Researcher: The residue that stands out at this site is a proline in a loop, with aromatic residues on nearby strands. It belongs to the target, a DUF1579 domain-containing protein from Jiulongibacter sediminis. The binder is a 94-residue minibinder.

Target sequence: MRLFFIVCLLSSAQIWAQQYPYEVSEKLPFGAQNPEAPEQLKDFGQLAGQYSCQSTARNAQQEWKEPEEIIWRWKFIMNGMGVQDETLKPDGSHSGSIRVYDTDSLTWRVHYYSNTAFPKTLGSWYGNDNENGDIILYRDQAAPNGTPGFYRITFSDIGHDGFEWLGEWVNKPETFSFPTWKISCVRQQ

Starting binder sequence: SEVTEEEIKFLSDMADNFLESLEKIRKQPDDEGYTGFTPEQAIALLIHFSAHAIKTDEGKKALKKFIKILEEKGDPDDPYLKRVLKELRKLLKQ

Backbone model:
């Protein structure tokens, strides 16, 4: 009687502990990709880790400002079925995105949030990798004067040591580009 | 050469769009995810377009009219509008 009770308790605890094995834990400090996830999850999943980045944007005179250092953290979420990032800044403004691959439309869906802006609807992006291993995201975005176009984000030079990020406005045919923001990241030890 | 009524309408729509963009950006500051623009970046792109436009006499006339429309429609106390008007006027003096 006593032995069966102990065995039942241990079995229950073991089953519960194994239920979500791809979540962040001591053994998986950034989580892991679920084998049942779409293969494309590796596009952002390869970024899992923490990075020290230099971030700069244009001022009103079209000059690149002095870079600021930010921390960019990437991890698996939803038991390895999605990716989340978080950007930490010295001024206390923090932000992140939830990233899921939509197998119905064959595209990434990226949803942005922050502690400084509380919109009713999250800013959202869509896109895919390309043949060069870059990841390109779009958001429908008119220029400030109303000219139709996109805001385009490009992740490039992606490797185990770091990556580059570029934000730019482009016209509909993507024949004109105006870079507005760039981030250069190095993986922290 | 005079600025036509069609050109005035086009410039007025551009001014409306720009003023609305500044208002949206001011109320929801971009932190990567909103519009992809800060107020300063929105100004920078507008100045970039205007610098290309003034390479012709027609473009200079259009820019002069555009500035006037912004002055008539915009909030004179808006610090971002003041900045954009300052930069646009500098382009005309080149």

How does the starting binder meet that proline?

Modeller: The proline is Pro144 of the target. In the starting model, Phe18 and Ser21 on the binder's helix 1, Phe37 in the following loop, and Ala42 and Leu45 on helix 2 all touch it. Phe49, further along helix 2, reaches the target's Trp169 and Phe176. Every structure and every binding outcome we discuss is computed; none has been measured in a lab. All mutations are in the binder, and each variant is compared with the reference, the best design so far.

Researcher: Judge the Ser21 to Met variant, on helix 1: does binding to the target drop?

Modeller: No, it is predicted to hold steady, so the reference stays as it is. Ser21 touches the target's Pro144, and its side chain hydrogen-bonds to that residue's backbone. Met21 loses the hydrogen bond but still lies against Pro144. Elsewhere, the binder's Asp31 gains a contact with the target's Lys120. Met's larger nonpolar side chain may offset the lost polar contact.

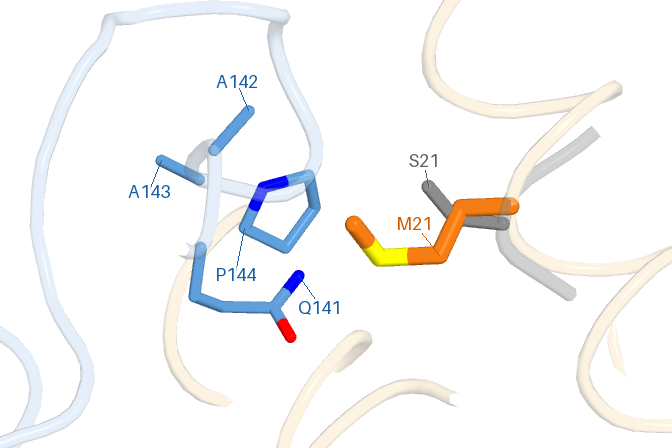
Ser21 to Met, with the old side chain in gray, the new one in orange and target residues, including Pro144 and Ala143, in blue. Here and below, any dashes link polar atoms that lie close in one sampled model; the text follows the consensus of the predictions, so the two can differ.

Researcher: Would Tyr34 to Glu, in the loop, together with Glu40 to Leu, on helix 2, be a step backward for this binder?

Modeller: Yes, binding is predicted to worsen by a large margin, and the reference is kept. In the reference, the backbone of Tyr34 hydrogen-bonds to the target's Arg139, while Glu40 lies against the target's Asn59 and Ala60. The variant has no reliably predicted placement, so its new contacts can't be read. Replacing an aromatic ring with a charged group at 34 may contribute, but this pair can't separate the two mutations.

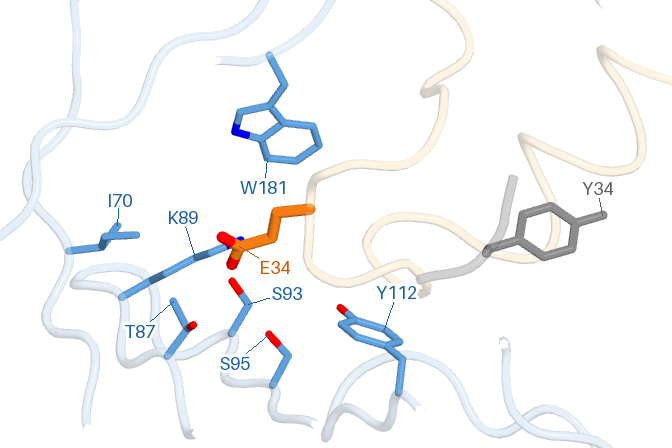
Tyr34 to Glu, the variant laid onto the earlier design's pose, with target residues including Tyr112, Lys89 and Trp181.

Researcher: What happens to binding of the target when the binder carries Met14 to Arg and Phe18 to Tyr on helix 1, plus Gln28 to Arg in the loop?

Modeller: Binding probably deteriorates, so this variant is dropped. Met14 rests against the target's Asn145. Phe18 touches Pro144 and also pairs with it, backbone to backbone, through a hydrogen bond. Gln28 has no steady contact to lose. The variant's own placement is too uncertain to show what replaces these contacts. Two added positive charges may suit this surface poorly, though the mutations can't be told apart.

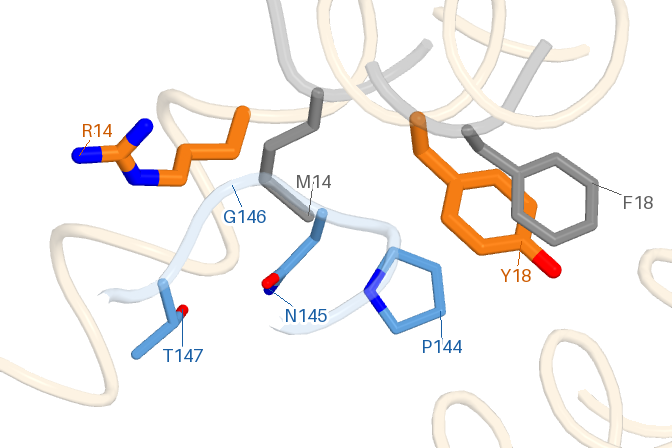
Met14 to Arg and Phe18 to Tyr, with the target's Pro144, Asn145, Gly146 and Thr147.

Researcher: Rate Phe49 to Tyr, on helix 2, as positive, negative, or null for affinity.

Modeller: Null, most likely, and the reference is unchanged. Phe49 touches the target's Ala143, Asn145, Trp169 and Phe176; Tyr49 keeps only Phe176. The whole pose shifts: the binder's Phe18 picks up Asn145 and His52 picks up Phe176, while Glu40 loses Asn59 and Gln41 loses its contacts with Thr180. The aromatic ring survives the mutation, which may be why the prediction holds despite the rearrangement.

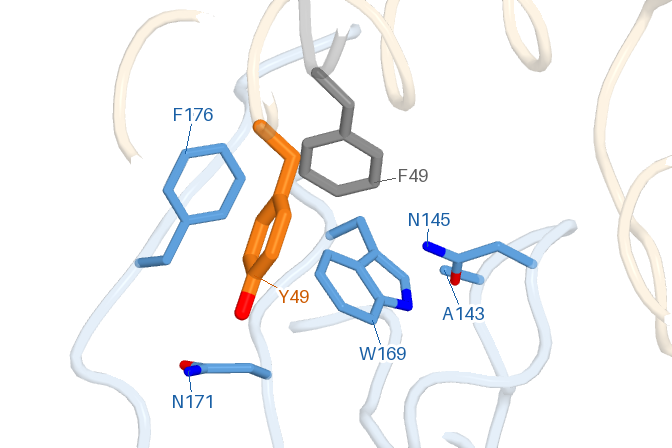
Phe49 to Tyr, with target residues including Trp169, Phe176 and Asn145.

Researcher: Before I put Met14 to Ser on the order sheet, tell me: does it hurt binding to the target?

Modeller: Yes, binding is predicted to suffer, and the reference stands. Met14 lies against the target's Asn145, whereas Ser14 makes only marginal contact with Asn145 and Pro144. The likely reason is size: serine is too short to replace methionine's contact. Here the mutation is alone, so the predicted loss belongs to position 14.

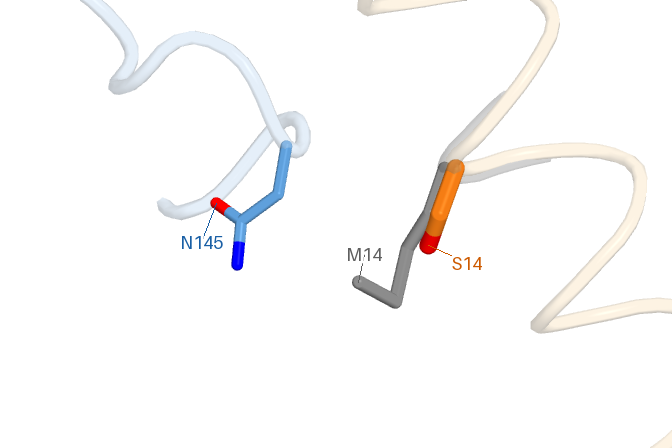
Met14 to Ser, with the target's Asn145.

Researcher: Judge the variant with Asp31 to Asn in the loop and Glu40 to Lys and Ile43 to Val on helix 2: does binding to the target drop?

Modeller: Yes, it is predicted to drop a long way, and nothing is carried forward. Asp31's side chain hydrogen-bonds to the target's Tyr112, Glu40 touches Asn59 and Ala60, and Ile43 also touches Ala60. No dependable placement emerges for the variant, so its contacts are unknown. The charge changes at 31 and 40 may be to blame, but the three mutations remain entangled.

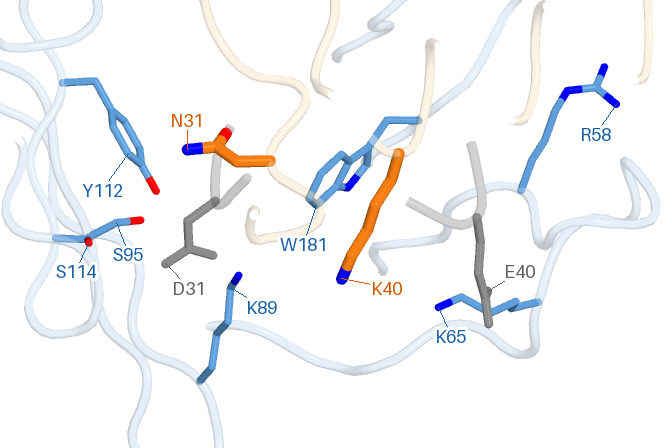
Asp31 to Asn and Glu40 to Lys, the variant laid onto the earlier design's pose, with target residues including Tyr112, Arg58 and Lys65.

Researcher: Would Gln41 to Asn, on helix 2, be a step backward for this binder?

Modeller: No, the prediction is a step forward, and this variant becomes the reference. Gln41 touches the target's Thr180 and its side chain hydrogen-bonds to that residue's backbone. Asn41 keeps the touch but loses the bond. In the binder's loop, Asp31 gains a hydrogen bond to the target's Ser114, the backbone of Gly33 gains one to Trp125, and Tyr34 now touches Tyr113. On helix 1, Asn17 and Phe18 give up some contacts. Asparagine's shorter side chain may allow a slightly different fit, with the loop's gains outweighing the losses.

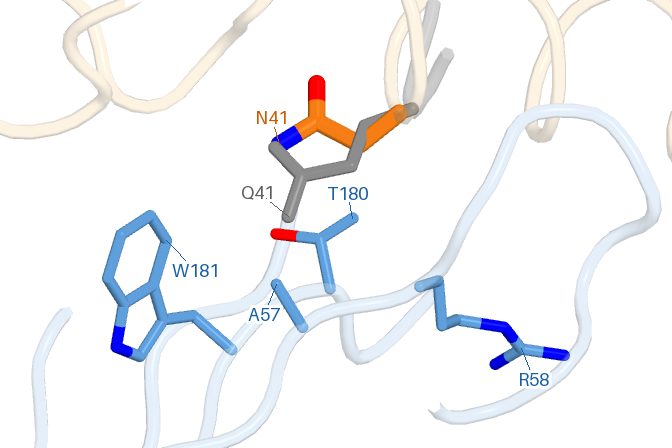
Gln41 to Asn, with the target's Thr180, Trp181, Arg58 and Ala57.

Researcher: What happens to binding of the target when the binder carries Glu40 to Ala and Ile47 to Leu, both on helix 2?

Modeller: Binding probably deteriorates, and sharply, so the Asn41 design remains the reference. Glu40 touches the target's Asn59 and its side chain hydrogen-bonds to the backbone of Ala60; Ala40 keeps only the Asn59 contact. Leu47 touches Gln62 more firmly than Ile47 did. Helix 1 regains contacts through Asn17 and Phe18, but the loop loses those just gained by Asp31, Gly33 and Tyr34. Losing the polar group at 40 may matter, though Ile47 to Leu can't be ruled out as a cause.

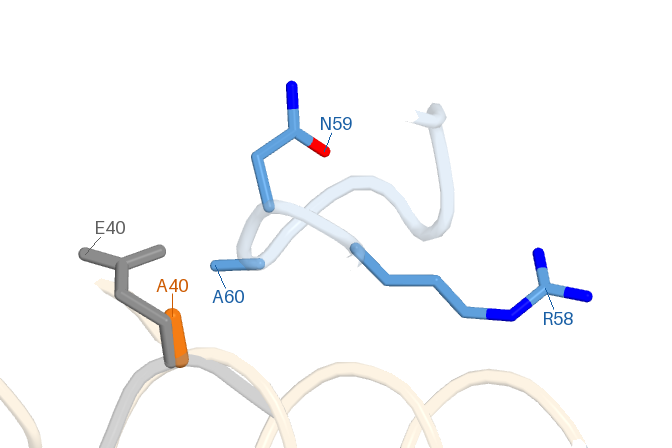
Glu40 to Ala, with the target's Arg58, Asn59 and Ala60.

Researcher: Rate the combination of Asn41 to His, Ala42 to Phe and His48 to Gly, all on helix 2, as positive, negative, or null for affinity.

Modeller: Negative, most likely, and strongly so; the reference holds. Asn41 touches the target's Thr180, Ala42 touches Pro144, and His48 lies against Phe176 and Phe178 while its side chain hydrogen-bonds to Gln62. The prediction doesn't settle on where the changed binder sits. Phenylalanine is far bulkier than alanine and may not fit at 42, but no single mutation can be blamed.

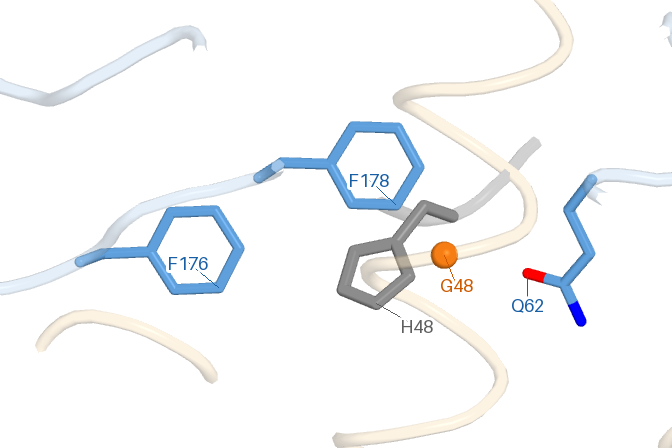
His48 to Gly, with the target's Gln62, Phe176 and Phe178.

Researcher: Before I put Phe37 to Tyr, in the loop, and His48 to Tyr, on helix 2, on the order sheet, tell me: do they hurt binding to the target?

Modeller: Yes, binding is predicted to suffer, so neither is kept. Tyr37 still touches the target's Gln141, Ala143 and Pro144, adds Ala142, and its side chain hydrogen-bonds to Ala142's backbone, but it loses Trp169. Tyr48 keeps Phe176 and Phe178 and touches Gln62 instead of hydrogen-bonding to it. Phe18 gains Pro144, Ala42 and Leu46 lose it, and Thr35 loses Arg139. The missing nonpolar contact with Trp169 may count against the variant, though the two mutations came together.

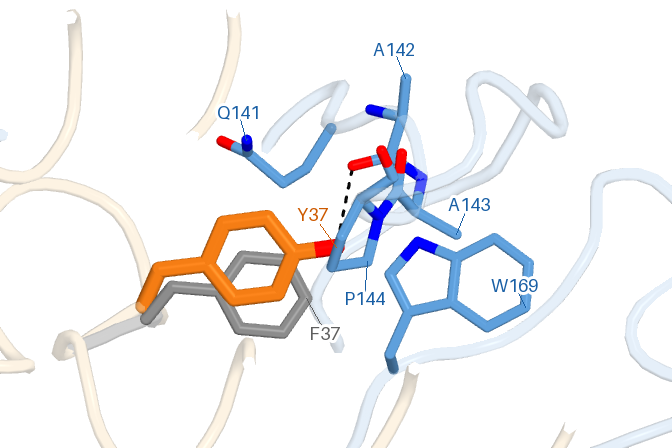
Phe37 to Tyr, with target residues including Ala142, Pro144 and Trp169.

Researcher: Judge the Leu45 to Met variant, on helix 2: does binding to the target drop?

Modeller: Yes, it is predicted to drop, and the reference stays put. The contacts at 45 don't explain this: Met45 keeps the target's Pro144, Trp169 and Phe178 and even adds Ala143. Elsewhere, Asn17 gains Gly146 and Phe18 gains Pro144, but Thr35 loses Arg139, Leu46 loses Pro144, and Glu40 loses its hydrogen bond to Ala60's backbone. Those more distant losses may be part of the answer.

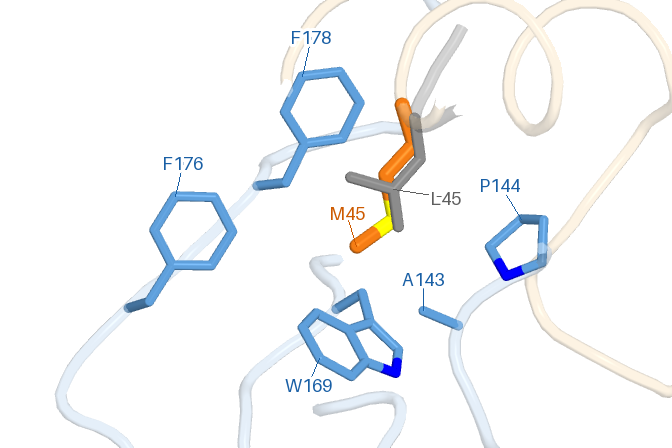
Leu45 to Met, with target residues including Pro144, Trp169 and Phe178.

Researcher: Would Phe37 to Leu in the loop, Ala44 to Asn on helix 2 and Glu87 to Gln on helix 4, taken together, be a step backward for this binder?

Modeller: No, a step forward is predicted, and all three mutations enter the reference. Leu37 keeps the target's Gln141 and Trp169, gains Tyr151, and lets go of Ala143 and Pro144; its backbone also hydrogen-bonds to Gln141. Asn44 gives up Ala60 but keeps Gln62 and Phe178, and its side chain hydrogen-bonds to Asn59's backbone. Gln87 trades a contact with Gln61 for a faint one with Ala60. Phe18 recovers its contacts with Pro144, while Ser21, Asp31 and Thr35 each lose one. The polar side chain at 44 may help, but the gain can't be assigned to one mutation.

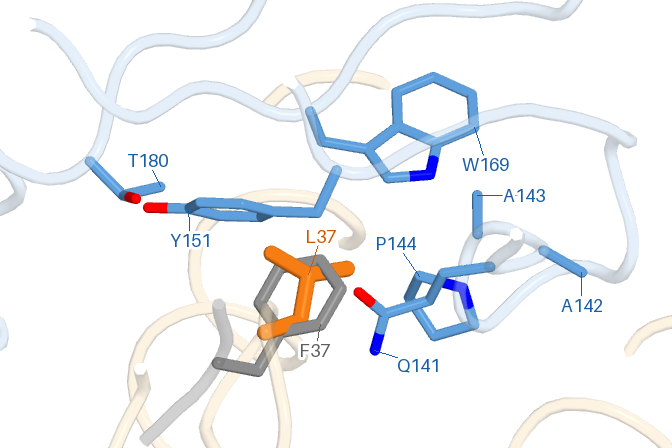
Phe37 to Leu, with target residues including Gln141, Tyr151 and Trp169.

Researcher: What happens to binding of the target when the binder carries Glu40 to Thr, on helix 2?

Modeller: Binding probably stays level, and Glu40 is retained. Glu40 touches the target's Ala60 and its side chain hydrogen-bonds to that residue's backbone. Thr40 keeps the touch without the bond. Threonine is still polar, which may be enough here; a negative charge doesn't appear essential.

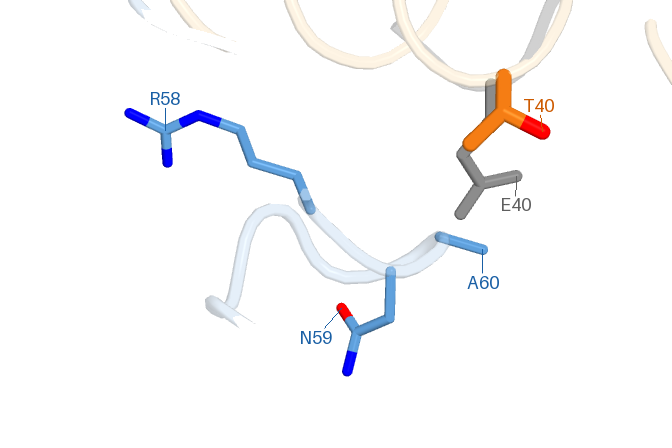
Glu40 to Thr, with the target's Arg58, Asn59 and Ala60.

Researcher: Rate Leu37 to Trp in the loop, with Asn44 to Arg and Leu45 to Ile on helix 2, as positive, negative, or null for affinity.

Modeller: Negative, most likely, and by a large margin, so the reference is untouched. Leu37 touches the target's Gln141, Tyr151 and Trp169; Asn44 touches Gln62 and Phe178 and hydrogen-bonds through its side chain to Asn59's backbone; Leu45 lies among Ala143, Pro144, Trp169, Phe176 and Phe178. The variant can't be placed with any certainty. Arginine's much longer, charged side chain may not fit where Asn44 sits, but the other two mutations could be equally responsible.

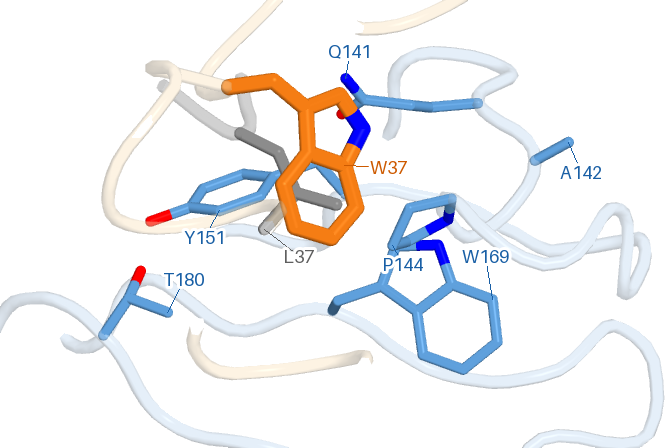
Leu37 to Trp, the variant laid onto the earlier design's pose, with target residues including Gln141, Tyr151 and Trp169.

Researcher: Before I put Tyr34 to Glu, in the loop, with Glu40 to Asn and His48 to Ala, on helix 2, on the order sheet, tell me: do they hurt binding to the target?

Modeller: Yes, binding is predicted to suffer badly, and the reference survives again. Tyr34 now touches the target's Tyr112, Tyr113, Pro119 and Leu122, and its side chain hydrogen-bonds to the backbones of Ser114 and Ala117. Glu34 keeps only Tyr112 and the backbone hydrogen bond to Arg139. Asn40 finds no steady partner, and Ala48 keeps Phe178 but loses Phe176. Pro29 and Asn17 lose contacts too, while Glu32 gains a hydrogen bond to Trp181 and His52 touches Phe176. The loss of tyrosine's ring is a plausible reason.

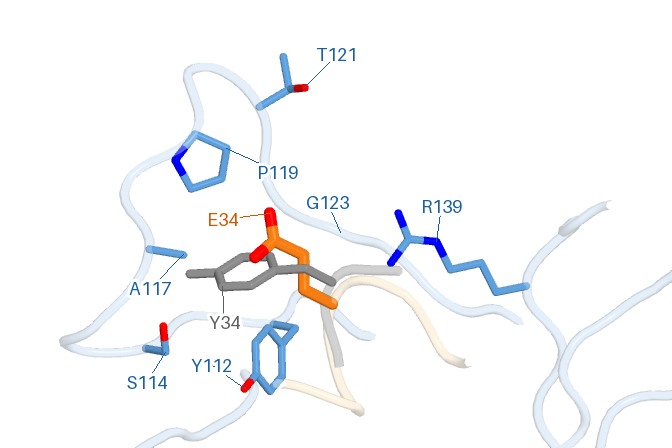
Tyr34 to Glu, with target residues including Tyr112, Pro119 and Arg139.

Researcher: Judge the variant with just Glu40 to Asn and His48 to Ala, leaving Tyr34 alone: does binding to the target drop?

Modeller: No, it is predicted to climb, and this variant is the new reference. Asn40's side chain hydrogen-bonds to the backbone of the target's Arg58, replacing Glu40's contacts with Ala60. Ala48 again touches only Phe178. Nearby, Asn44 gains a hydrogen bond to Gln62, Ile47 touches Gln62, and Phe49 touches Ala143. Asparagine stays polar without the charge, which may suit position 40, though the pair shares the credit. The comparison also isolates Tyr34 to Glu: adding it to these same two mutations turns a predicted gain into a large predicted loss.

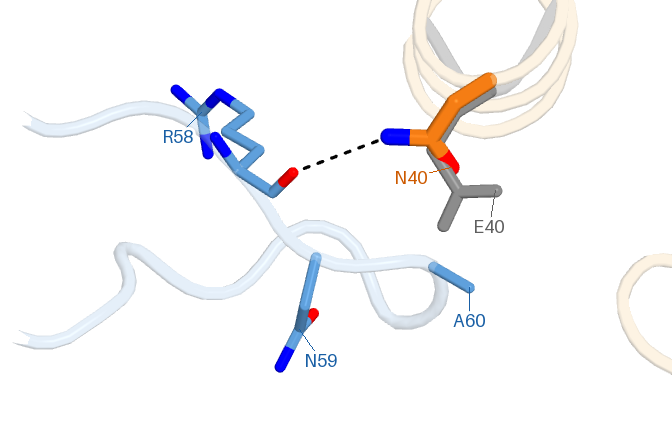
Glu40 to Asn, with the target's Arg58, Asn59 and Ala60.

Researcher: Would Phe49 to Val, on helix 2, be a step backward for this binder?

Modeller: Yes, binding is predicted to worsen greatly, so Phe49 stays. Val49 keeps the target's Phe176 but loses Ala143, Asn145 and Trp169. New contacts from Glu6, Glu7 and Phe10 on helix 1 don't rescue the prediction. Tyr49 also kept only Phe176, yet held level, so the contact count at 49 isn't the whole story. Valine is smaller and has no aromatic ring, which may be the difference.

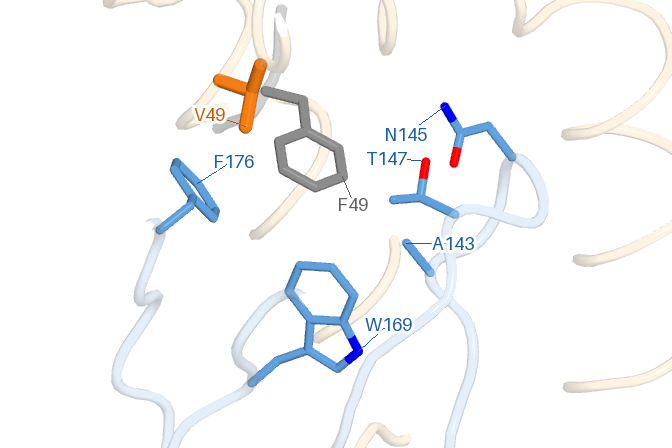
Phe49 to Val, with target residues including Ala143, Trp169 and Phe176.

Researcher: Which design stands as the overall best?

Modeller: The reference carrying Leu37, Asn40, Asn41, Asn44, Ala48 and Gln87. Its predicted binding is far better than the starting design's, and its interface is modelled with confidence.

Final binder sequence: SEVTEEEIKFLSDMADNFLESLEKIRKQPDDEGYTGLTPNNAINLLIAFSAHAIKTDEGKKALKKFIKILEEKGDPDDPYLKRVLKQLRKLLKQ

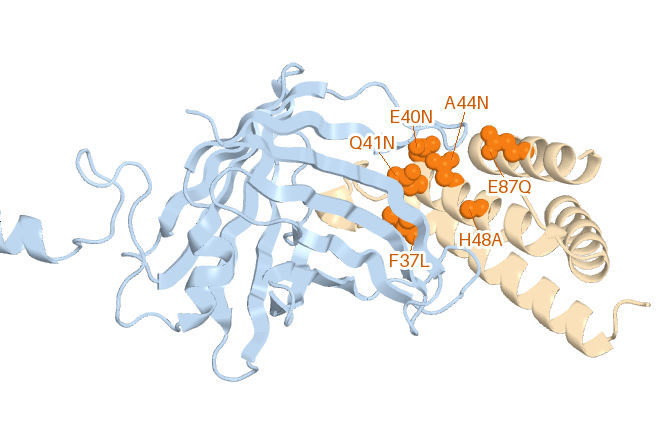
The whole final complex, with the target in pale blue, the binder in pale orange and the side chains that differ from the start as orange spheres.

Researcher: What does this target want from a binder?

Modeller: The predictions favor nonpolar side chains around the target's Pro144, Trp169 and Phe176, with polar ones along the edge formed by Arg58, Asn59, Ala60 and Gln62.

Position 49 needs an aromatic: Phe and Tyr hold, Val fails badly. Position 45 favors Leu; Met alone is worse. Position 14 wants Met's reach, which Ser lacks. At 37, Leu belongs to a winning combination, while Tyr and Trp appear only in losing ones, so that preference is tentative.

Tyr34 is the loop's anchor, spanning the target's Tyr112, Tyr113, Pro119 and Leu122. Avoid Glu there; that is the clearest warning from the combined variants.

At 40, keep a polar side chain: Glu and Thr rank alike, and Asn arrives with a gain. Ala, Leu and Lys all sit in losing combinations, so the case against each is weaker. Asn is favored over Gln at 41. Asn at 44 and Ala at 48 also come with gains, but always in company. Position 21 is forgiving, with Ser and Met about equal.

Finally, be wary of bulk at 42 and of changing Phe18 or Asp31. Those warnings rest only on variants with several mutations, so each deserves a test on its own.